# Nanobody substitutions against a Halogranum CARDB protein

The target is a CARDB protein from Halogranum: MTAEVKVSEFDYGESDDGKLRVTATVRNETDEPTTVTLIANVTAGKGEKKQELDRSERFEIDDGSSADASFTFDVPYTRFERNGSLDLEVHSERQ

The starting nanobody, numbered sequentially along its chain: QVQLVESGGGLVQPGGSLRLSCAASGFTISDYNMIWVRQAPGKGPEWIAYISYDGVKVRDDSTKGRFTISRDNAKNTLYLQMTSLKPEDTALYYCARPGPVLLRLDYRGPGTQVTVSS

All structures and binding changes here are computed predictions, not laboratory measurements.

## Step 1: D54I+R59K

Q: What verdict describes the predicted binding consequence of D54I+R59K?

A: Decline, and a large one. In the starting binder's CDR2, D54 lies near the like-charged target E81, while R59 forms a salt bridge with target D87 and backbone hydrogen bonds with target L86 and L88. The variant has no reliable pose. Lysine keeps the charge but may lack arginine's geometry, though either substitution could be responsible. The start remains the incumbent.

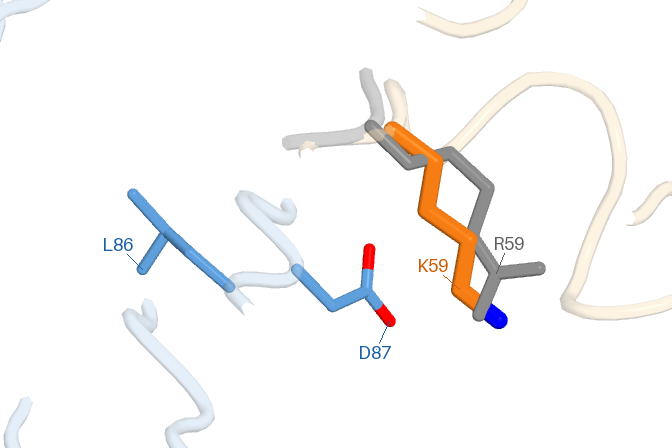
R59K beside target L86 and D87, with the old side chain in gray, the new one in orange and target residues in blue. Dashes in these pictures mark polar contacts in a single prediction; the text counts only contacts that most of the models share.

## Step 2: S52T+L102A

Q: If S52T+L102A were adopted, would it be worth keeping for binding purposes?

A: No, predicted binding falls sharply. Binder S52 in CDR2 only grazes target Y12, but L102 in CDR3 rests against target E9 and F10 and makes a backbone hydrogen bond to E9. Alanine probably gives up useful hydrophobic contact, although the variant's placement is too uncertain to confirm this.

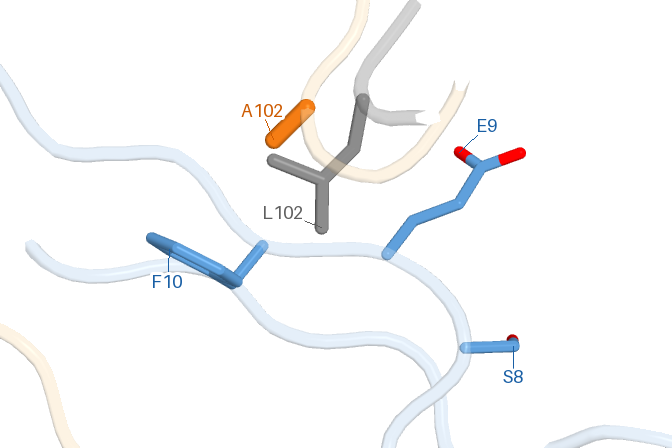
L102A beside target S8, E9 and F10.

## Step 3: D54S+V58E

Q: Should I expect D54S+V58E to leave binding intact, or change it?

A: Expect a change, much for the worse, with no dependable pose. Serine removes the negative charge near target E81, but glutamate puts one where binder V58 touches target F10 and L86. Burying a charge against those nonpolar side chains is the likelier problem.

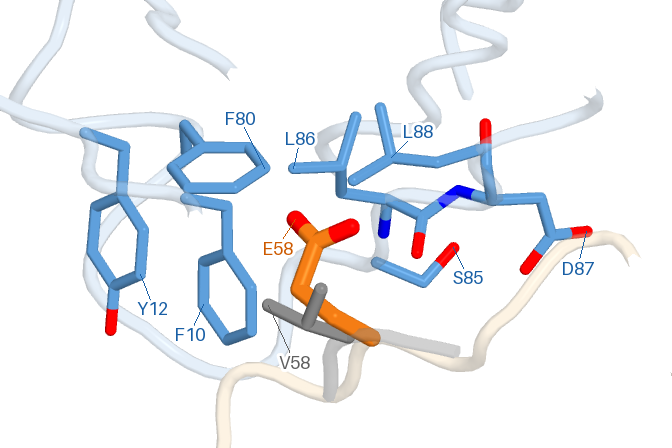
V58E overlaid on the incumbent's pose, among target residues including F10, Y12 and L86.

## Step 4: V58S+R59G

Q: Is binding gained or reduced with V58S+R59G?

A: Greatly reduced, the prediction says, and the binder has no clear placement. Serine offers target F10 and L86 less nonpolar surface than valine. Glycine cannot form the salt bridge to target D87 and may loosen the backbone that pairs with the target strand.

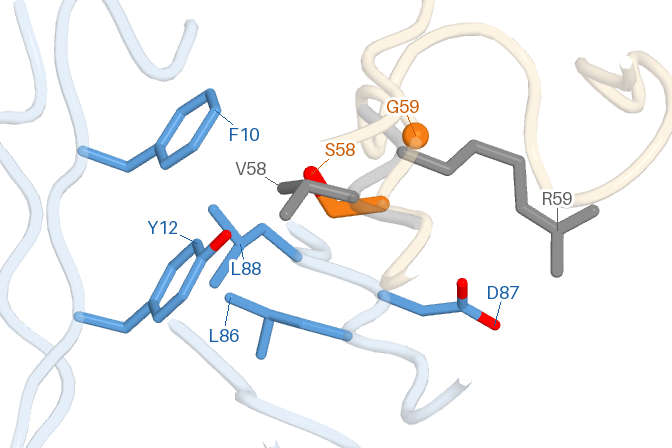
V58S+R59G overlaid on the incumbent's pose, near target F10, L86, D87 and L88.

## Step 5: Y50R

Q: What does Y50R do to predicted binding?

A: Decline, by a wide margin. Binder Y50 in CDR2 lays its ring against target F10, and this substitution alone leaves no convincing pose. A flexible, charged side chain seems a poor partner for that aromatic surface.

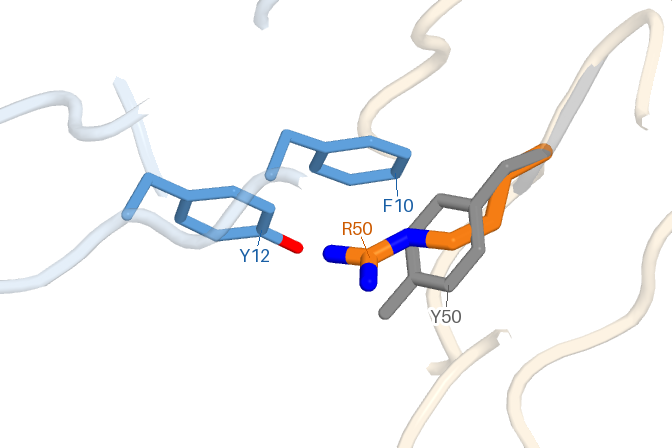
Y50R overlaid on the incumbent's pose, beside target F10 and Y12.

## Step 6: Y50W+K57Y

Q: Would Y50W+K57Y be worth keeping for binding?

A: No, modelled binding drops steeply and the pose becomes uncertain. Tryptophan stays aromatic but may be too bulky against target F10. Binder K57 bonds to target L86 through its backbone, which tyrosine could do in principle, but this pair cannot separate the two effects.

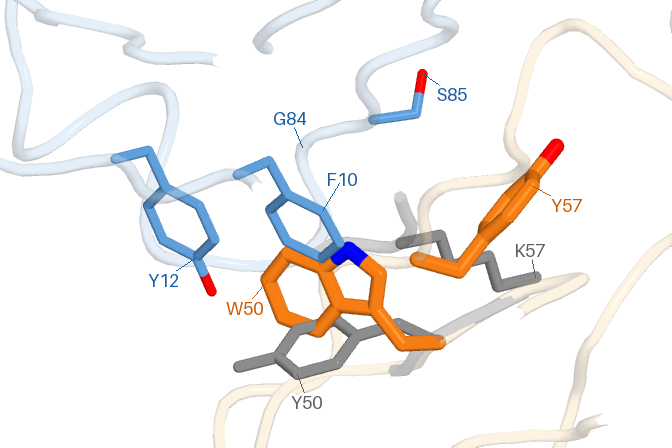
Y50W+K57Y overlaid on the incumbent's pose, with target F10, Y12, G84 and S85.

## Step 7: D54Y+R59V

Q: Should I expect binding to hold steady with D54Y+R59V, or to change?

A: Expect it to become far worse. No trustworthy pose emerges, but valine cannot replace arginine's salt bridge to target D87. That loss may outweigh any relief from removing the charge beside target E81.

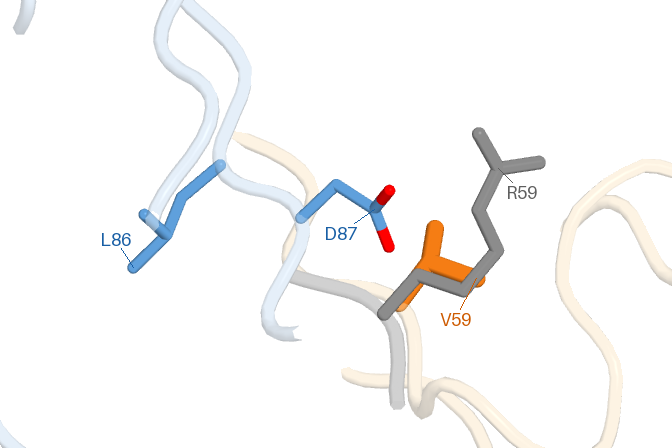
R59V beside target L86 and D87.

## Step 8: D54Y+L102V

Q: Does D54Y+L102V raise or lower binding?

A: Neither; predicted binding is about the same, so the start remains the incumbent. Binder Y54 leans on target E81 without a like charge. V102 keeps contact with target F10 but loses target E9. Elsewhere, binder L103 reaches target F10 and binder V56 loses target Y12. These gains and losses may cancel.

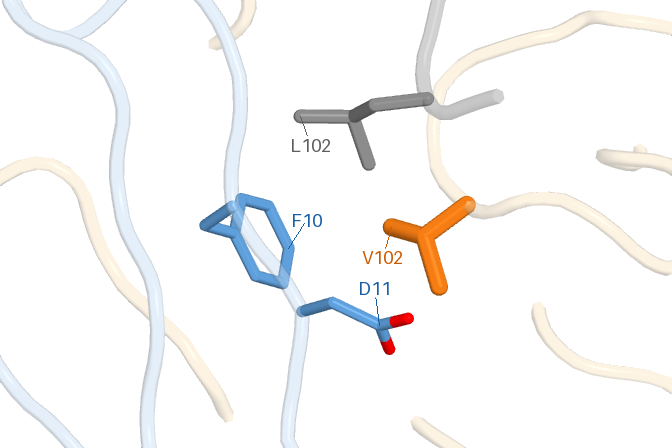
L102V near target F10 and D11, with the incumbent overlaid on the new pose.

## Step 9: L102K+L103K

Q: Which word sums up the predicted effect of L102K+L103K on binding?

A: Decline, a severe one, with no reliable pose. Both CDR3 leucines lie near target E9, though L103 only brushes it, so positive charges might look suitable. Losing leucine's hydrophobic contact with target F10 plausibly costs more than any attraction returns.

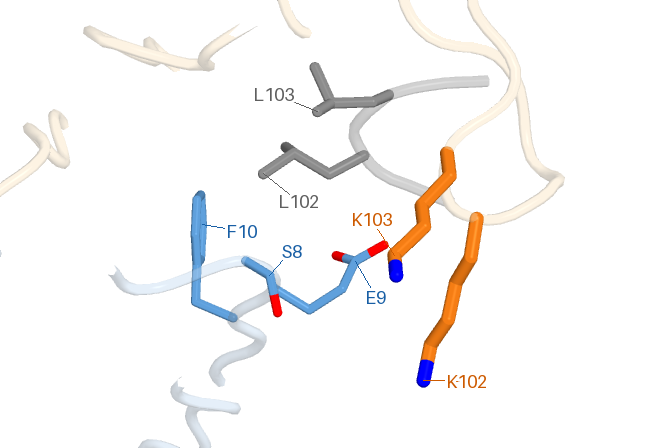
L102K+L103K overlaid on the incumbent's pose, beside target S8, E9 and F10.

## Step 10: S52N+D54E

Q: If S52N+D54E were adopted, would it earn its place?

A: No, predicted binding declines. Binder N52 gains a hydrogen bond to target Y12, and E54 now touches target E81 while remaining negative. Pressing two acidic side chains together may cancel the benefit of the added contacts.

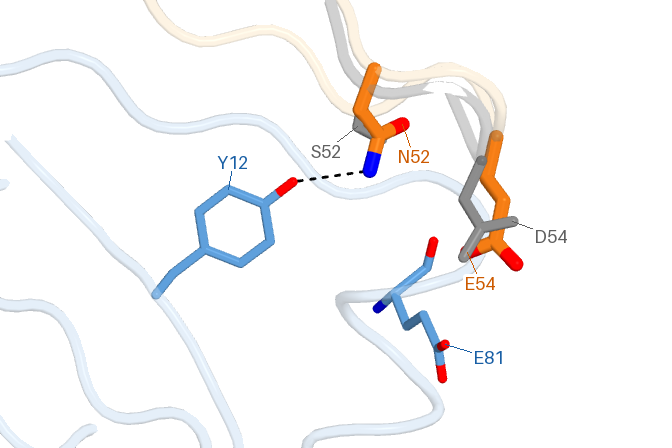
S52N+D54E beside target Y12 and E81.

## Step 11: D54H

Q: Should I expect D54H to leave binding as it is, or change it?

A: Expect a change for the better, and this variant becomes the incumbent. Binder H54 rests against target E81 and hydrogen bonds to it, although binder V56 loses contact with target Y12. The gain belongs to this one substitution, probably because a hydrogen bond donor replaces a repelling charge.

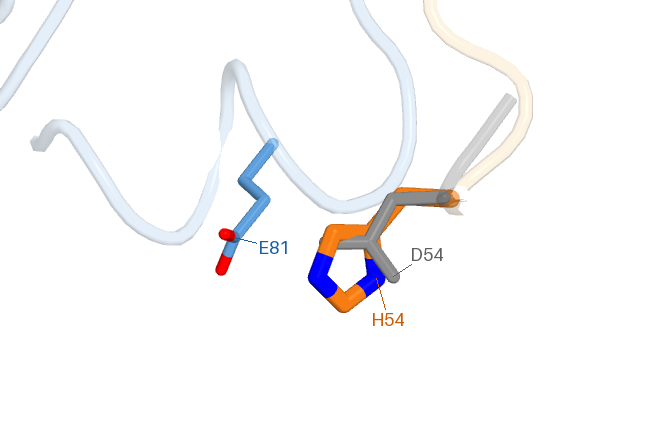
D54H beside target E81.

## Step 12: L102I+L105F

Q: Is binding gained or reduced with L102I+L105F?

A: Gained, according to the prediction, and both substitutions join D54H in the incumbent. Binder I102 contacts target F10 just as the preceding leucine does, and CDR3 position 105 has no consistent target contact before or after. The contacts do not explain the improvement.

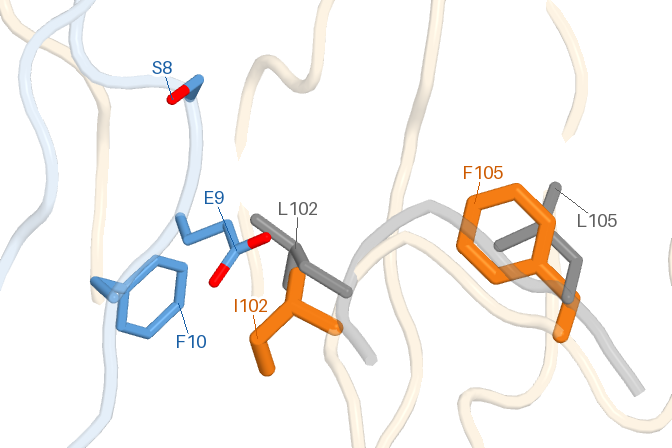
L102I+L105F with target S8, E9 and F10.

## Step 13: Y50R+R59S

Q: What is the predicted binding consequence of Y50R+R59S?

A: Decline, a heavy one, leaving no credible pose. The incumbent's Y50 touches both target F10 and Y12, and R59 pairs with target D87. Y50R is damaging alone in step 5, and losing the salt bridge probably adds to the harm.

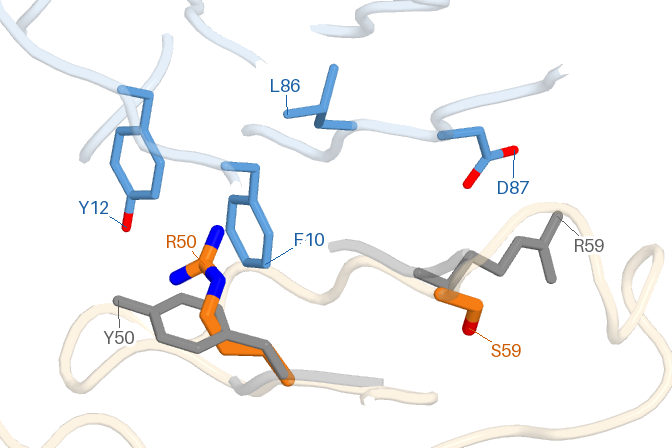
Y50R+R59S overlaid on the incumbent's pose, with target F10, Y12, L86 and D87.

## Step 14: H54Y+K57H

Q: For binding purposes, is H54Y+K57H worth adopting?

A: No, computed binding is far worse and the binder shifts position. Y54 still touches target E81 but lacks histidine's hydrogen bond. H57 barely reaches target L86, losing the backbone bond. Since Y54 is tolerated in step 8, K57H or the combination may explain the size of the drop.

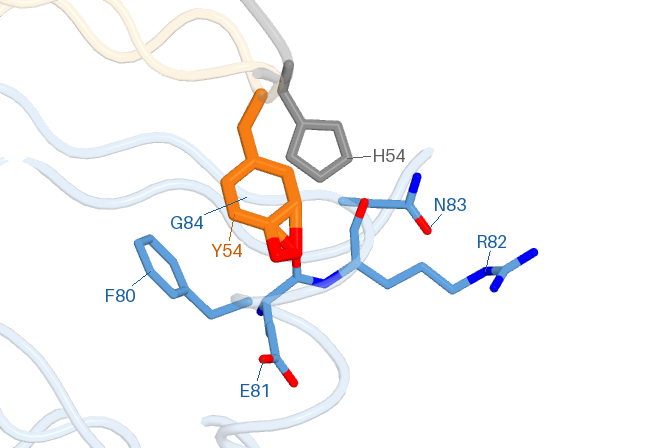
H54Y near target F80, E81 and R82, with the incumbent overlaid on the new pose.

## Step 15: Y50F+Y53T

Q: Should I expect Y50F+Y53T to preserve binding, or alter it?

A: Expect it to improve, and both substitutions enter the incumbent. Binder F50 keeps the contacts with target F10 and Y12, so the tyrosine hydroxyl appears dispensable. CDR2 position 53 has no lasting target contact either way. A less polar ring may suit this patch, but the contacts are unchanged and neither substitution can be credited alone.

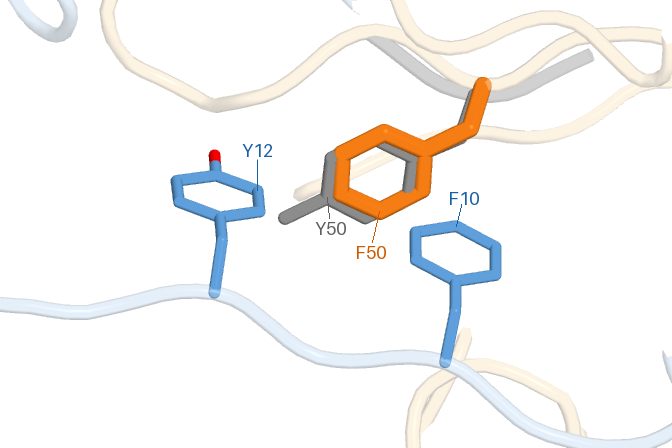
Y50F beside target F10 and Y12.

## Step 16: P98E+I102F

Q: Is binding strengthened or weakened by P98E+I102F?

A: Weakened, in the prediction. Binder I102 touches target F10 and D11, whereas F102 keeps only D11. Binder H54 loses its hydrogen bond to target E81, and L103 its contact with target E9. A new backbone bond from binder K57 to target G84 and contact from V58 to target Y12 apparently do not compensate. Position 98 makes no steady contact, but removing its proline could reshape CDR3.

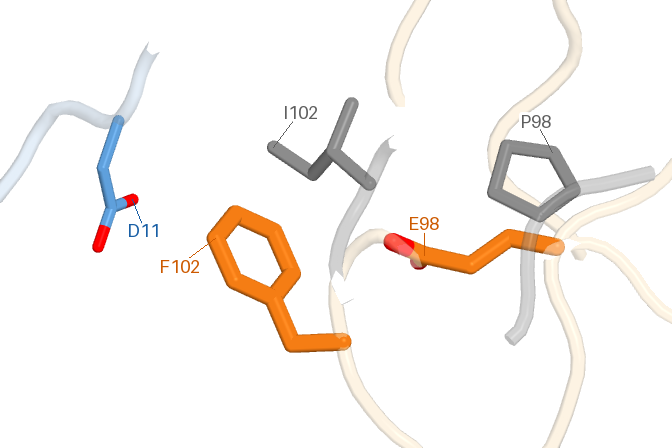
P98E+I102F with target D11, the incumbent overlaid on the new pose.

## Step 17: F50S+V101I

Q: What verdict fits the predicted binding effect of F50S+V101I?

A: Decline, a large one. Binder S50 hardly reaches target F10 and loses target Y12, while CDR3 position 101 only skims target E9 with either residue. Binder V58 gains target Y12, and I102 loses target D11. The missing ring at position 50 is the likeliest cause.

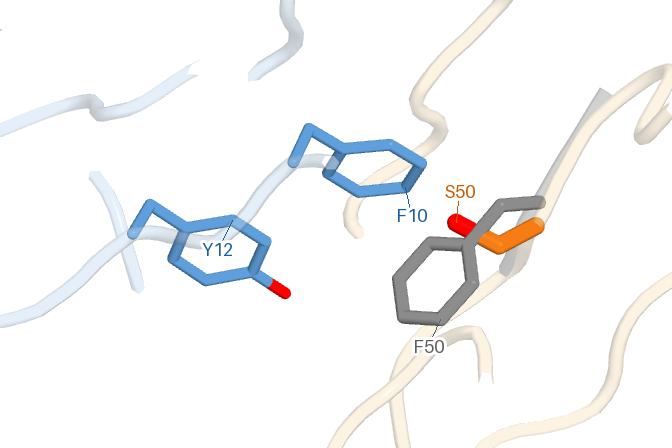
F50S beside target F10 and Y12.

## Step 18: F50T+I102M

Q: If F50T+I102M were adopted, would it be worth keeping?

A: No, predicted binding falls a long way. Both new side chains touch target F10, but T50 loses target Y12 and M102 loses target D11. Binder W47 also loses its hydrogen bond to the backbone of target V7, and L103 leaves target E9 and F10, suggesting a broadly loosened interface.

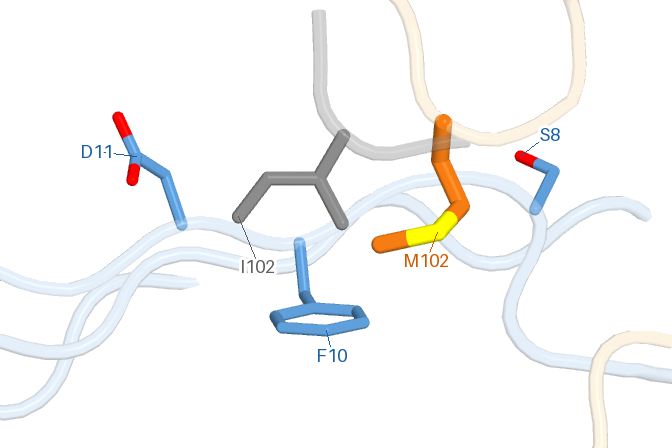
I102M beside target S8, F10 and D11.

## Step 19: F50M+V101Y

Q: Should I expect F50M+V101Y to leave binding intact, or change it?

A: Expect a change for the worse, so the incumbent stays. Binder M50 keeps target F10 but loses target Y12. Binder Y101 and I102 now lie against target E9, with I102 adding a backbone hydrogen bond, yet I102 loses target D11 and L103 loses target E9 and F10. Methionine may replace the ring's hydrophobic contact only in part.

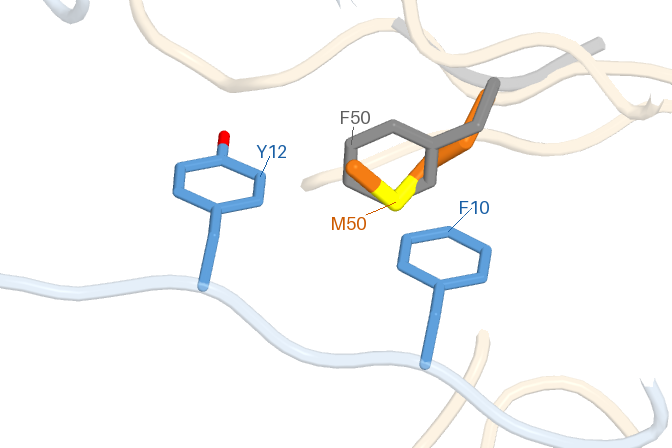
F50M beside target F10 and Y12.

## The resulting design: Y50F+Y53T+D54H+L102I+L105F

The best design overall is the incumbent from step 15, which is predicted to bind far better than the start and has a confidently modelled interface.

Its sequence is: QVQLVESGGGLVQPGGSLRLSCAASGFTISDYNMIWVRQAPGKGPEWIAFISTHGVKVRDDSTKGRFTISRDNAKNTLYLQMTSLKPEDTALYYCARPGPVILRFDYRGPGTQVTVSS

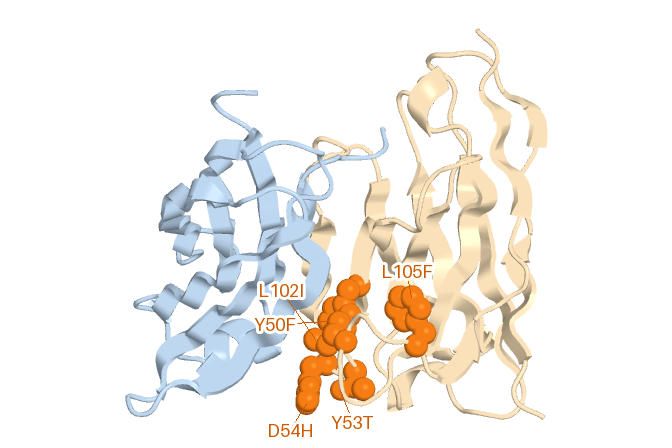
The whole final complex, with the target in pale blue, the binder in pale orange and the side chains that differ from the start as orange spheres.

## What does this target want from a binder?

The predictions favor hydrophobic cover for target F10, supplied by binder W47, F50, V58, I102 and L103. Position 50 does best with phenylalanine or tyrosine, whose rings can also reach target Y12. Position 102 suits a branched aliphatic side chain, isoleucine in the best design.

They also favor backbone pairing from binder K57, R59 and D61 to target L86 and L88, along with partners for the target's acidic residues: binder H54 for target E81, R59 for target D87 and R104 for target E9. Histidine at 54 is the only gain isolated by a single substitution. Binder T53 and F105 arrive in improving pairs but have no steady target contact.

The predictions disfavor arginine at binder position 50 and an acid at 54. With less certainty, because the substitutions come in pairs, they also argue against small polar residues, methionine or tryptophan at 50, polar residues at 58, replacing K57 or R59, and alanine, lysine, phenylalanine or methionine at 102.